# Reshaping a nanobody's interface, swap by swap

The target is the NADH:ubiquinone oxidoreductase 30kDa subunit domain-containing protein from the TACK group.

Target sequence: MSVKVPSSMEELLKLIEEELKPIKVEVKNERRAYVEIRREDVRKAAKLMLDLFEPLRARLSTASAVDCRSHFEILYHFTISQFGAVLTMRCRVPRQRPRISSIADIIYGANFIEREIHDLFGIVFEGHPNLERLILPDDWPEGVYPLRRYG

Starting nanobody, numbered sequentially along the chain: QVQLQESGGGLVQAGGSLRLSCTASGRTVSDYAMGWFRQAPGKDREFVAAISRYGRVTDNAGSVKGRFTISRDNAKNTVYLQMNSLKPEDTAVYYCAASRRLFGEDEDEYAYWGQGTQVTVSS

In silico complex, binder last:
């Protein structure tokens, strides 16, 4: 039996569950879902999504981070034009020594977004080719990150 | 069930090039992630290269990086391994393999295997 290209959010999420064994899947509707993965699986998730870019007319549209006090969340937002959907891959990162593998060498569109998150939250993207201060002035204090919650 | 047949092996001088082919029958190669593995005499079978189901992700073992390129031609139901700058240590039986996973580098992720083709690199 042939393995088919997913033609709906439901079929896509079934493939994701088989390939990644995510922590949690939250389906909002047929056009919006969130998938929580372990941070050590982020590169595997990026490779899975990259392979689906052409068949699903998908792309990484942006990423964001959230300071949840006890931890950070990193959210990679994928637009899936084939069925007009957005899939968000979400990872938790510990607040102490916040580190995760970069996906910039897999999905080039992540390059500047990961630098931005690093600059503003202090999350280290291991293996990023150019993890330099992007937004903040050169004299900005080390260890002070403008989008963290302090207190 | 997919059946895999390798071809294109042979004797080649060091520094030369060779292209291996793997033709599938019974099922289309487009249903599978595909890989090349090799086994030298007295050694364990080792990963050489892999290409994902839809062709966008490829990877090579470190020992062949920059020299070998995996590709696929779904219209011909065939996967290729282009081997350039061959060295005597590349001498091995080369196996084509198919996986039901989207992508894989581990031998145990591959369910279907060809019979192998001999590549011999003389100094």
């Amino acid at each position: 039996m042939s393995v088919k290209v997913p033609s709906s959010m439901e079929e896509l999420l079934k493939l994701i569950e088989e390939e990644l064994k995510p922590i949690k899947v939250e389906v909002k509707n047929e056009r919006r879902a969130y998938v929580e993965i372990r941070r050590e699986d982020v590169r595997k998730a990026a490779k899975l999504m990259l392979d689906l870019f052409e068949p699903l007319r998908a792309r990484l549209s942006t990423a964001s981070a959230v300071d949840c006090r006890s931890h950070f969340e990193i959210l990679y937002h994928f637009t899936i034009s084939q069925f007009g959907a957005v899939l968000t891959m979400r990872c938790r990162v510990p607040r102490q020594r916040p580190r995760i593998s970069s996906i910039a060498d897999i999905i080039y569109g992540a390059n500047f977004i990961e630098r931005e998150i690093h600059d503003l939250f202090g999350i280290v993207f291991e293996g990023h080719p150019n993890l330099e201060r992007l937004i903040l002035p050169d004299d900005w204090p080390e260890g002070v990150y403008p989008l963290r919650r302090y207190g | 069930q997919v059946q895999l047949q390798e071809s294109g092996g042979g004797l080649v001088q060091a520094g030369g090039s060779l292209r291996l082919s793997c033709t599938a029958s019974g099922r289309t190669v487009s249903d599978y992630a595909m890989g090349w593995f090799r086994q030298a005499p007295g050694k364990d079978r080792e990963f050489v290269a892999a290409i994902s189901r839809y062709g966008r992700v490829t990877d090579n073992a470190g020992s062949v990086k920059g020299r070998f390129t995996i590709s696929r031609d779904n219209a011909k139901n065939t996967v290729y391994l282009q081997m350039n700058s061959l060295k005597p240590e590349d001498t091995a039986v080369y196996y084509c393999a198919a996986s039901r996973r989207l992508f894989g580098e581990d031998e145990d992720e591959y369910a279907y295997w060809g019979q192998g083709t001999q590549v011999t690199v003389s100094s």

All structures here, and all verdicts on whether binding rises, falls or holds, are computed rather than measured.

## 1. Y54H and L102N

Could Y54H and L102N cost the starting binder some of its grip? Yes, the predicted grip loosens. The binder's Tyr54 lies against the target's Val5, Asp51, Leu52 and Pro55, and its Leu102 against target Leu48. More polar side chains may suit these largely greasy surfaces less well, but the mutant cannot be placed reliably enough to tell.

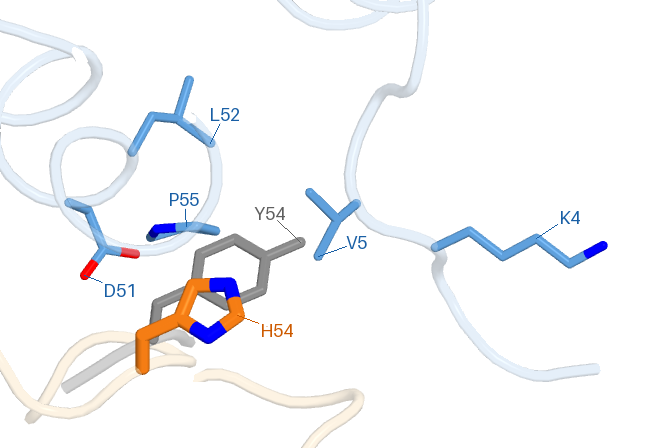
Y54H overlaid on the earlier pose, with the old side chain gray, the new one orange, and target residues including Val5, Asp51 and Pro55 blue. The close-ups each come from a single predicted structure, whose polar contacts are dashed; the text goes by what most predictions agree on, which may be fewer bonds.

## 2. V57T, T58I, E109S and A111D

Which is predicted to bind more tightly, the V57T, T58I, E109S and A111D mutant or the starting design? The starting design. Of the swapped residues, only Val57 makes steady contact, with target Lys47 and Leu50. Threonine adds polarity there, but the mutant's pose is uncertain and any of the swaps could be responsible.

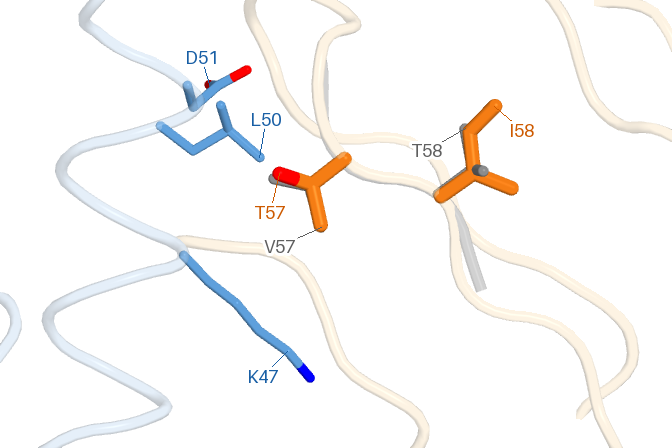
V57T and T58I overlaid on the earlier pose, with target Lys47, Leu50 and Asp51.

## 3. R53Y and G55E

How would you describe the impact of R53Y and G55E on predicted binding? Negative, most likely. Binder Arg53 rests on target Val3, and the backbone of binder Gly55 hydrogen-bonds to target Asp51. Glutamate might crowd and repel that aspartate, though no dependable pose shows it.

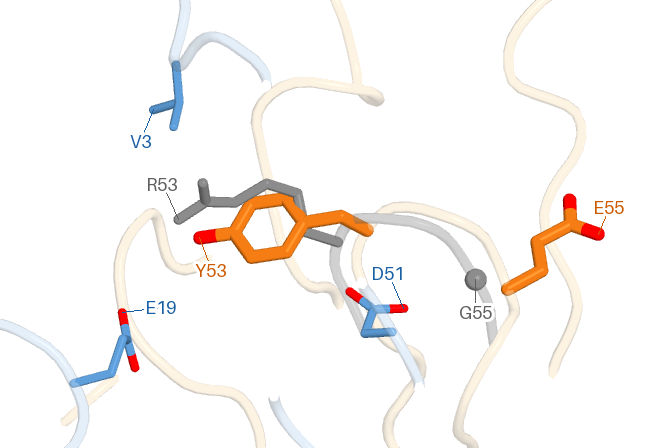
R53Y and G55E overlaid on the earlier pose, with target Val3, Glu19 and Asp51.

## 4. Y54R, V57T, T58I and A111D

Is it true that Y54R, V57T, T58I and A111D would leave binding unaffected? No, it is predicted to drop. Arginine brings a charge where the binder's tyrosine covers target Val5, Leu52 and Pro55. That is a plausible mismatch, but the other swaps and an unresolved pose leave the cause open.

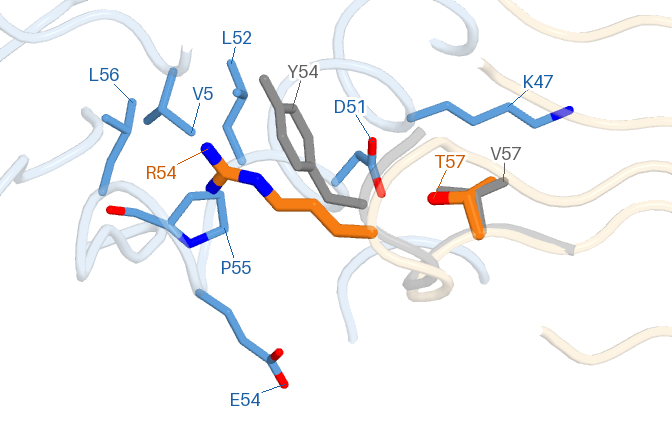
Y54R and V57T overlaid on the earlier pose, with target Val5, Lys47, Leu52 and Pro55.

## 5. L102F and Y110F

Would L102F and Y110F be a gain or a loss for binding? A large predicted gain, and both are carried forward. Binder Phe102 keeps leucine's backbone hydrogen bond to target Glu19 and extends its packing from target Leu48 to Glu19, Lys44 and Lys47. Binder Arg53 also gains a salt bridge to that glutamate. The broad ring probably covers the carbon stretches of these charged side chains. Binder Phe110 makes no steady contact, although its contribution cannot be separated out.

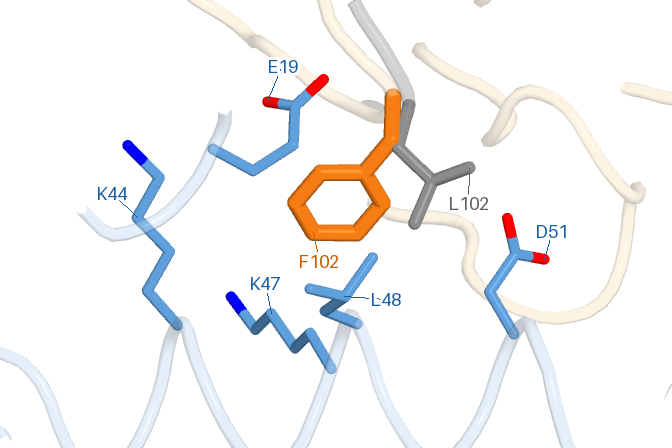
L102F with target Glu19, Lys44, Lys47 and Leu48.

## 6. S30G and F102S

Could S30G and F102S weaken the hold of the best design so far? Yes, the modelled hold slackens. Binder Ser102 adds a hydrogen bond to target Glu19 but gives up all the ring's packing, apparently a poor trade. Binder position 30 also loses a faint contact with target Ser2.

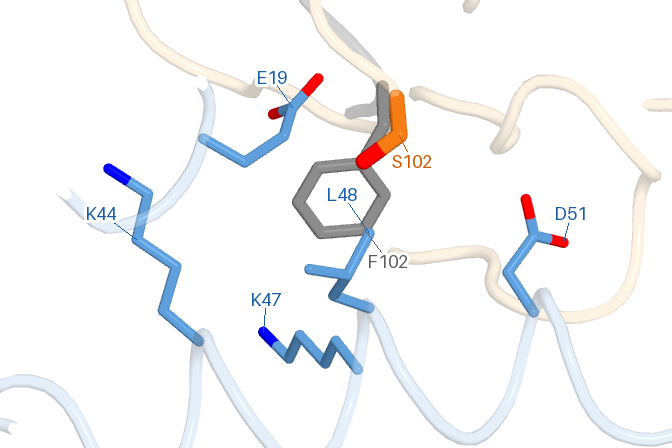
F102S with target Glu19, Lys44, Lys47 and Leu48.

## 7. D31I, R56K, F102Y and F103L

Compare the D31I, R56K, F102Y and F103L mutant with the best design so far: which binds more tightly? The best design so far, by a wide predicted margin. Binder Asp31 and Phe103 only graze the target, while Arg56 forms a salt bridge with target Glu54. An added hydroxyl may fit badly at the closely packed binder position 102, but without a trustworthy pose this is conjecture.

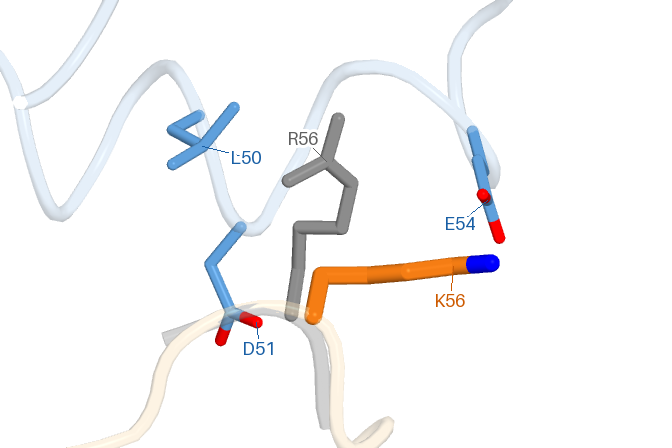
R56K overlaid on the earlier pose, with target Leu50, Asp51 and Glu54.

## 8. Y54L and V57A

What impact would you expect from Y54L and V57A? A strongly negative one, by prediction. Binder Leu54 keeps target Asp51 and Pro55 but loses Val5, Leu52 and tyrosine's hydrogen bond to the Lys4 backbone. Binder Ala57 still meets target Lys47.

The pose shifts, pulling binder Phe102 off target Lys44 and Lys47 and breaking binder Arg53's salt bridge. New contacts, including a salt bridge from binder Asp59 to target Lys47, seem not to compensate.

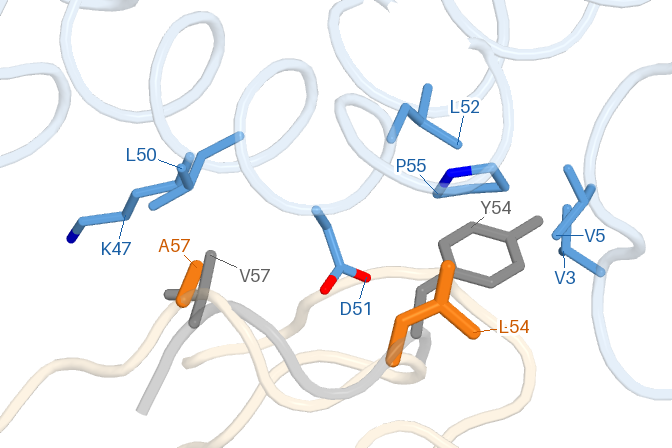
Y54L and V57A with target Val5, Lys47, Asp51, Leu52 and Pro55.

## 9. V29I, V57A and F103W

Would V29I, V57A and F103W leave binding unchanged? No, computed binding falls. Binder Ala57 and Trp103 both lean on target Lys47, position 29 stays out of contact, and new salt bridges reach target Lys44 and Lys47. Binder Tyr54 slips off target Pro55, but the contacts do not readily explain the decline.

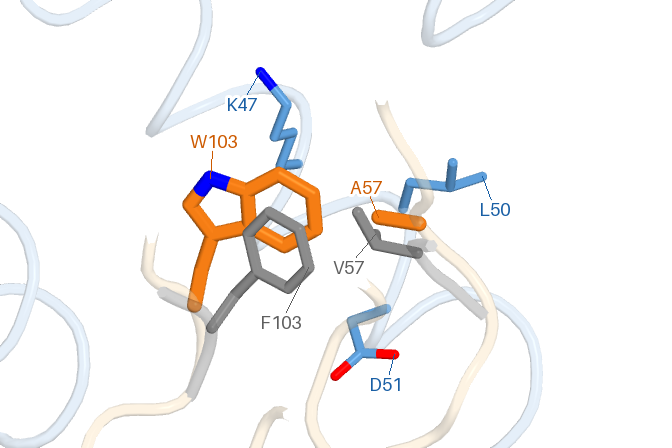
V57A and F103W with target Lys47, Leu50 and Asp51.

## 10. G55I and R100I

Do G55I and R100I amount to a gain or a loss? A large predicted loss. Binder Ile55 keeps the backbone bond to target Asp51 and presses against target Leu48 and Asp51, while binder position 100 loses its light touch on target Glu19. The nanobody adopts a different pose, suggesting that the earlier one has little room for a side chain at its position 55.

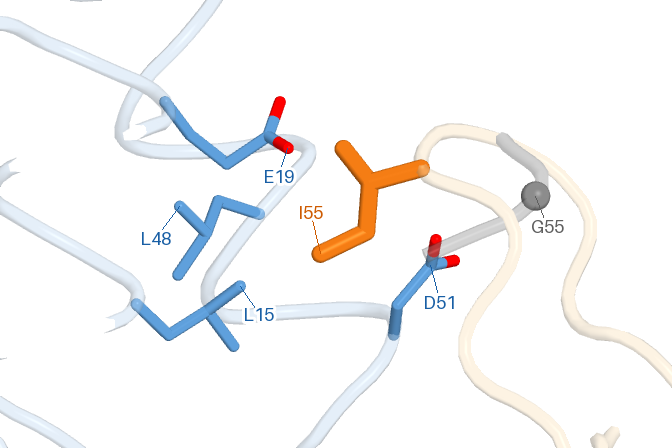
G55I with the old binder overlaid on the new pose, beside target Leu15, Glu19, Leu48 and Asp51.

## 11. F103W and G104A

Could F103W and G104A cost the binder some grip? No, the predicted grip stays about as before, and the mutant is set aside. Binder Trp103 settles against target Lys47, which phenylalanine only brushes, and binder Ala104 makes no steady contact. Binder Tyr54 loses target Pro55, perhaps offsetting the added packing.

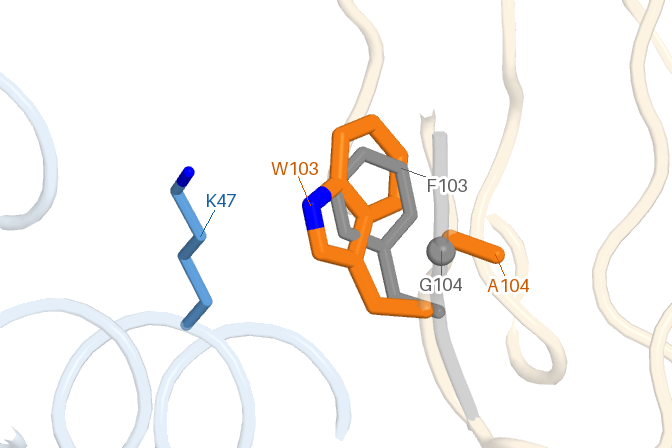
F103W and G104A with target Lys47.

## 12. T28I, G55N, V57R and F102Q

Which holds the target more tightly, the T28I, G55N, V57R and F102Q mutant or the best design so far? The best design so far is predicted to, by a long way. Binder Thr28 has no steady contact, but the other swaps replace the glycine beside target Asp51, put a positive charge near target Lys47 and remove the ring from target Leu48. Each could hurt, and no credible pose distinguishes them.

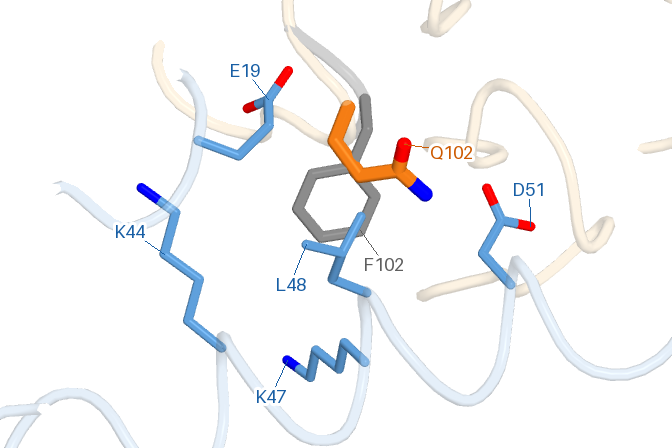
F102Q overlaid on the earlier pose, with target Glu19, Lys44, Lys47 and Leu48.

## 13. F103W, G104A and D106T

How would you rate the effect of F103W, G104A and D106T on predicted binding? Positive, most likely, and all three are carried forward. Only D106T separates this mutant from mutant 11, so it appears to make the difference in this setting. The contacts do not say why: binder positions 104 and 106 have no steady partner before or after, and Trp103 merely skims target Lys47.

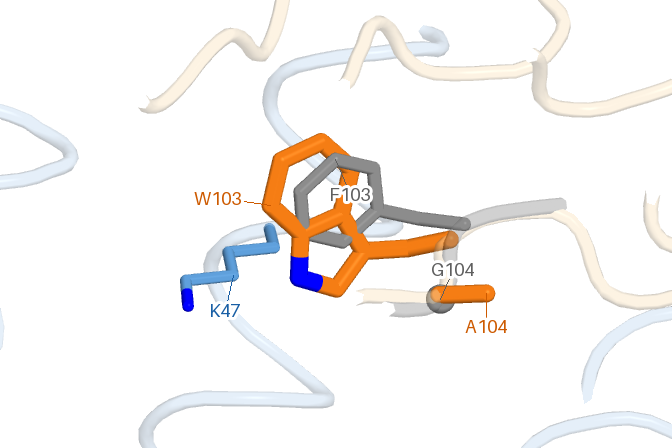
F103W and G104A beside target Lys47.

## 14. R53K, V57E and F102L

Is it true that R53K, V57E and F102L would make no difference? No, predicted binding drops sharply. Binder Arg53 contacts target Val3, Glu19 and Asp51, and binder Val57 lies on target Lys47 and Leu50. The mutant's placement is unclear, but undoing the aromatic ring at binder position 102 plausibly contributes, in line with mutant 5.

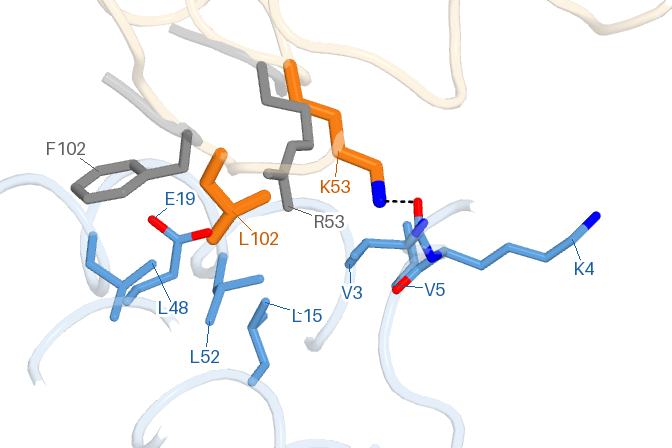
F102L and R53K with target Val3, Val5, Glu19 and Leu48.

## 15. V57A and W103F

Would V57A and W103F help or harm binding? They are predicted to harm it greatly. Both shrink binder side chains near target Lys47, and the valine also reaches target Leu50. Trimming both may leave that stretch of helix poorly covered, though no reliable pose supports the idea.

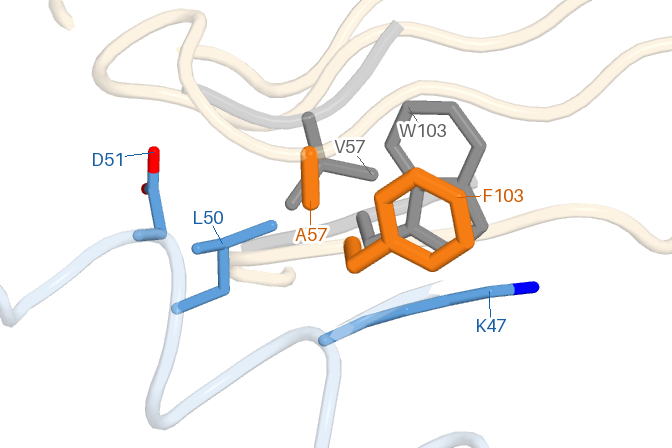
V57A and W103F with target Lys47, Leu50 and Asp51.

## 16. Y54L, R56K, V57A and A111D

Could Y54L, R56K, V57A and A111D loosen the binder's grip? No, the predicted grip tightens, and all four are kept. Binder Lys56 retains arginine's contacts, adding packing on target Asp51 and a salt bridge to target Glu54 that the preceding best design lacks. Binder Leu54 trades target Val5 and Leu52 for Pro55, binder Ala57 keeps target Lys47 but loses Leu50, and binder Asp111 has no steady contact. The pose shifts too.

Y54L and V57A fare badly in mutant 8, so their effect seems to depend on the surrounding sequence, and no single swap can take the credit.

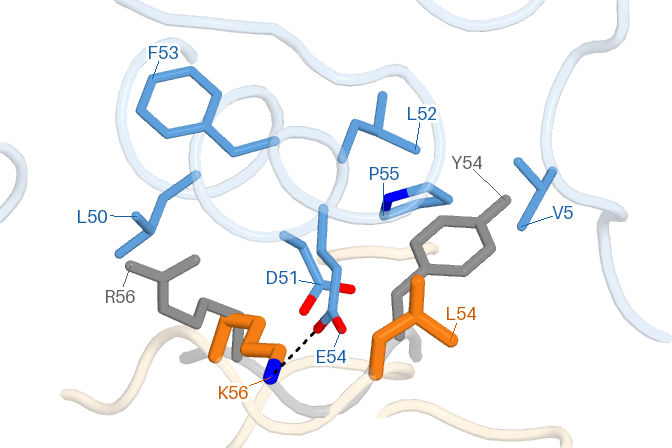
Y54L and R56K with target Leu50, Asp51, Glu54 and Pro55.

## What this target wants

Mutant 16 is the best design overall, predicted to bind far better than the start. It carries Y54L, R56K, V57A, L102F, F103W, G104A, D106T, Y110F and A111D.

Final sequence: QVQLQESGGGLVQAGGSLRLSCTASGRTVSDYAMGWFRQAPGKDREFVAAISRLGKATDNAGSVKGRFTISRDNAKNTVYLQMNSLKPEDTAVYYCAASRRFWAETEDEFDYWGQGTQVTVSS

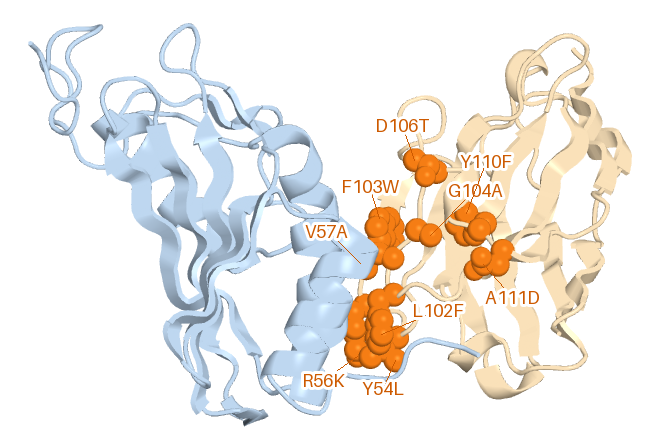
The final complex, with the target pale blue, the binder pale orange and side chains that differ from the start as orange spheres.

The predictions favor phenylalanine at binder position 102 in CDR3, which ends up among the target's hydrophobic Val3, Val5, Leu15, Leu48 and Leu52. Beside it, binder Trp103 covers target Lys44 and Lys47, while the binder's acidic Asp59, Glu105 and Glu109 pair with those lysines. Threonine is favored over aspartate at binder position 106, for reasons unseen.

In CDR2, they favor a loop that holds target Asp51 through binder Ser52 and the backbone of positions 53 to 56. This goes with glycine at 55, a positive side chain at 56 facing target Glu54, and hydrophobic residues at binder positions 54 and 57 whose best size depends on context.

They disfavor replacing binder Phe102 or Gly55, or making positions 54 and 57 more polar or charged. Every such mutant is predicted to bind worse, although each carries other swaps as well.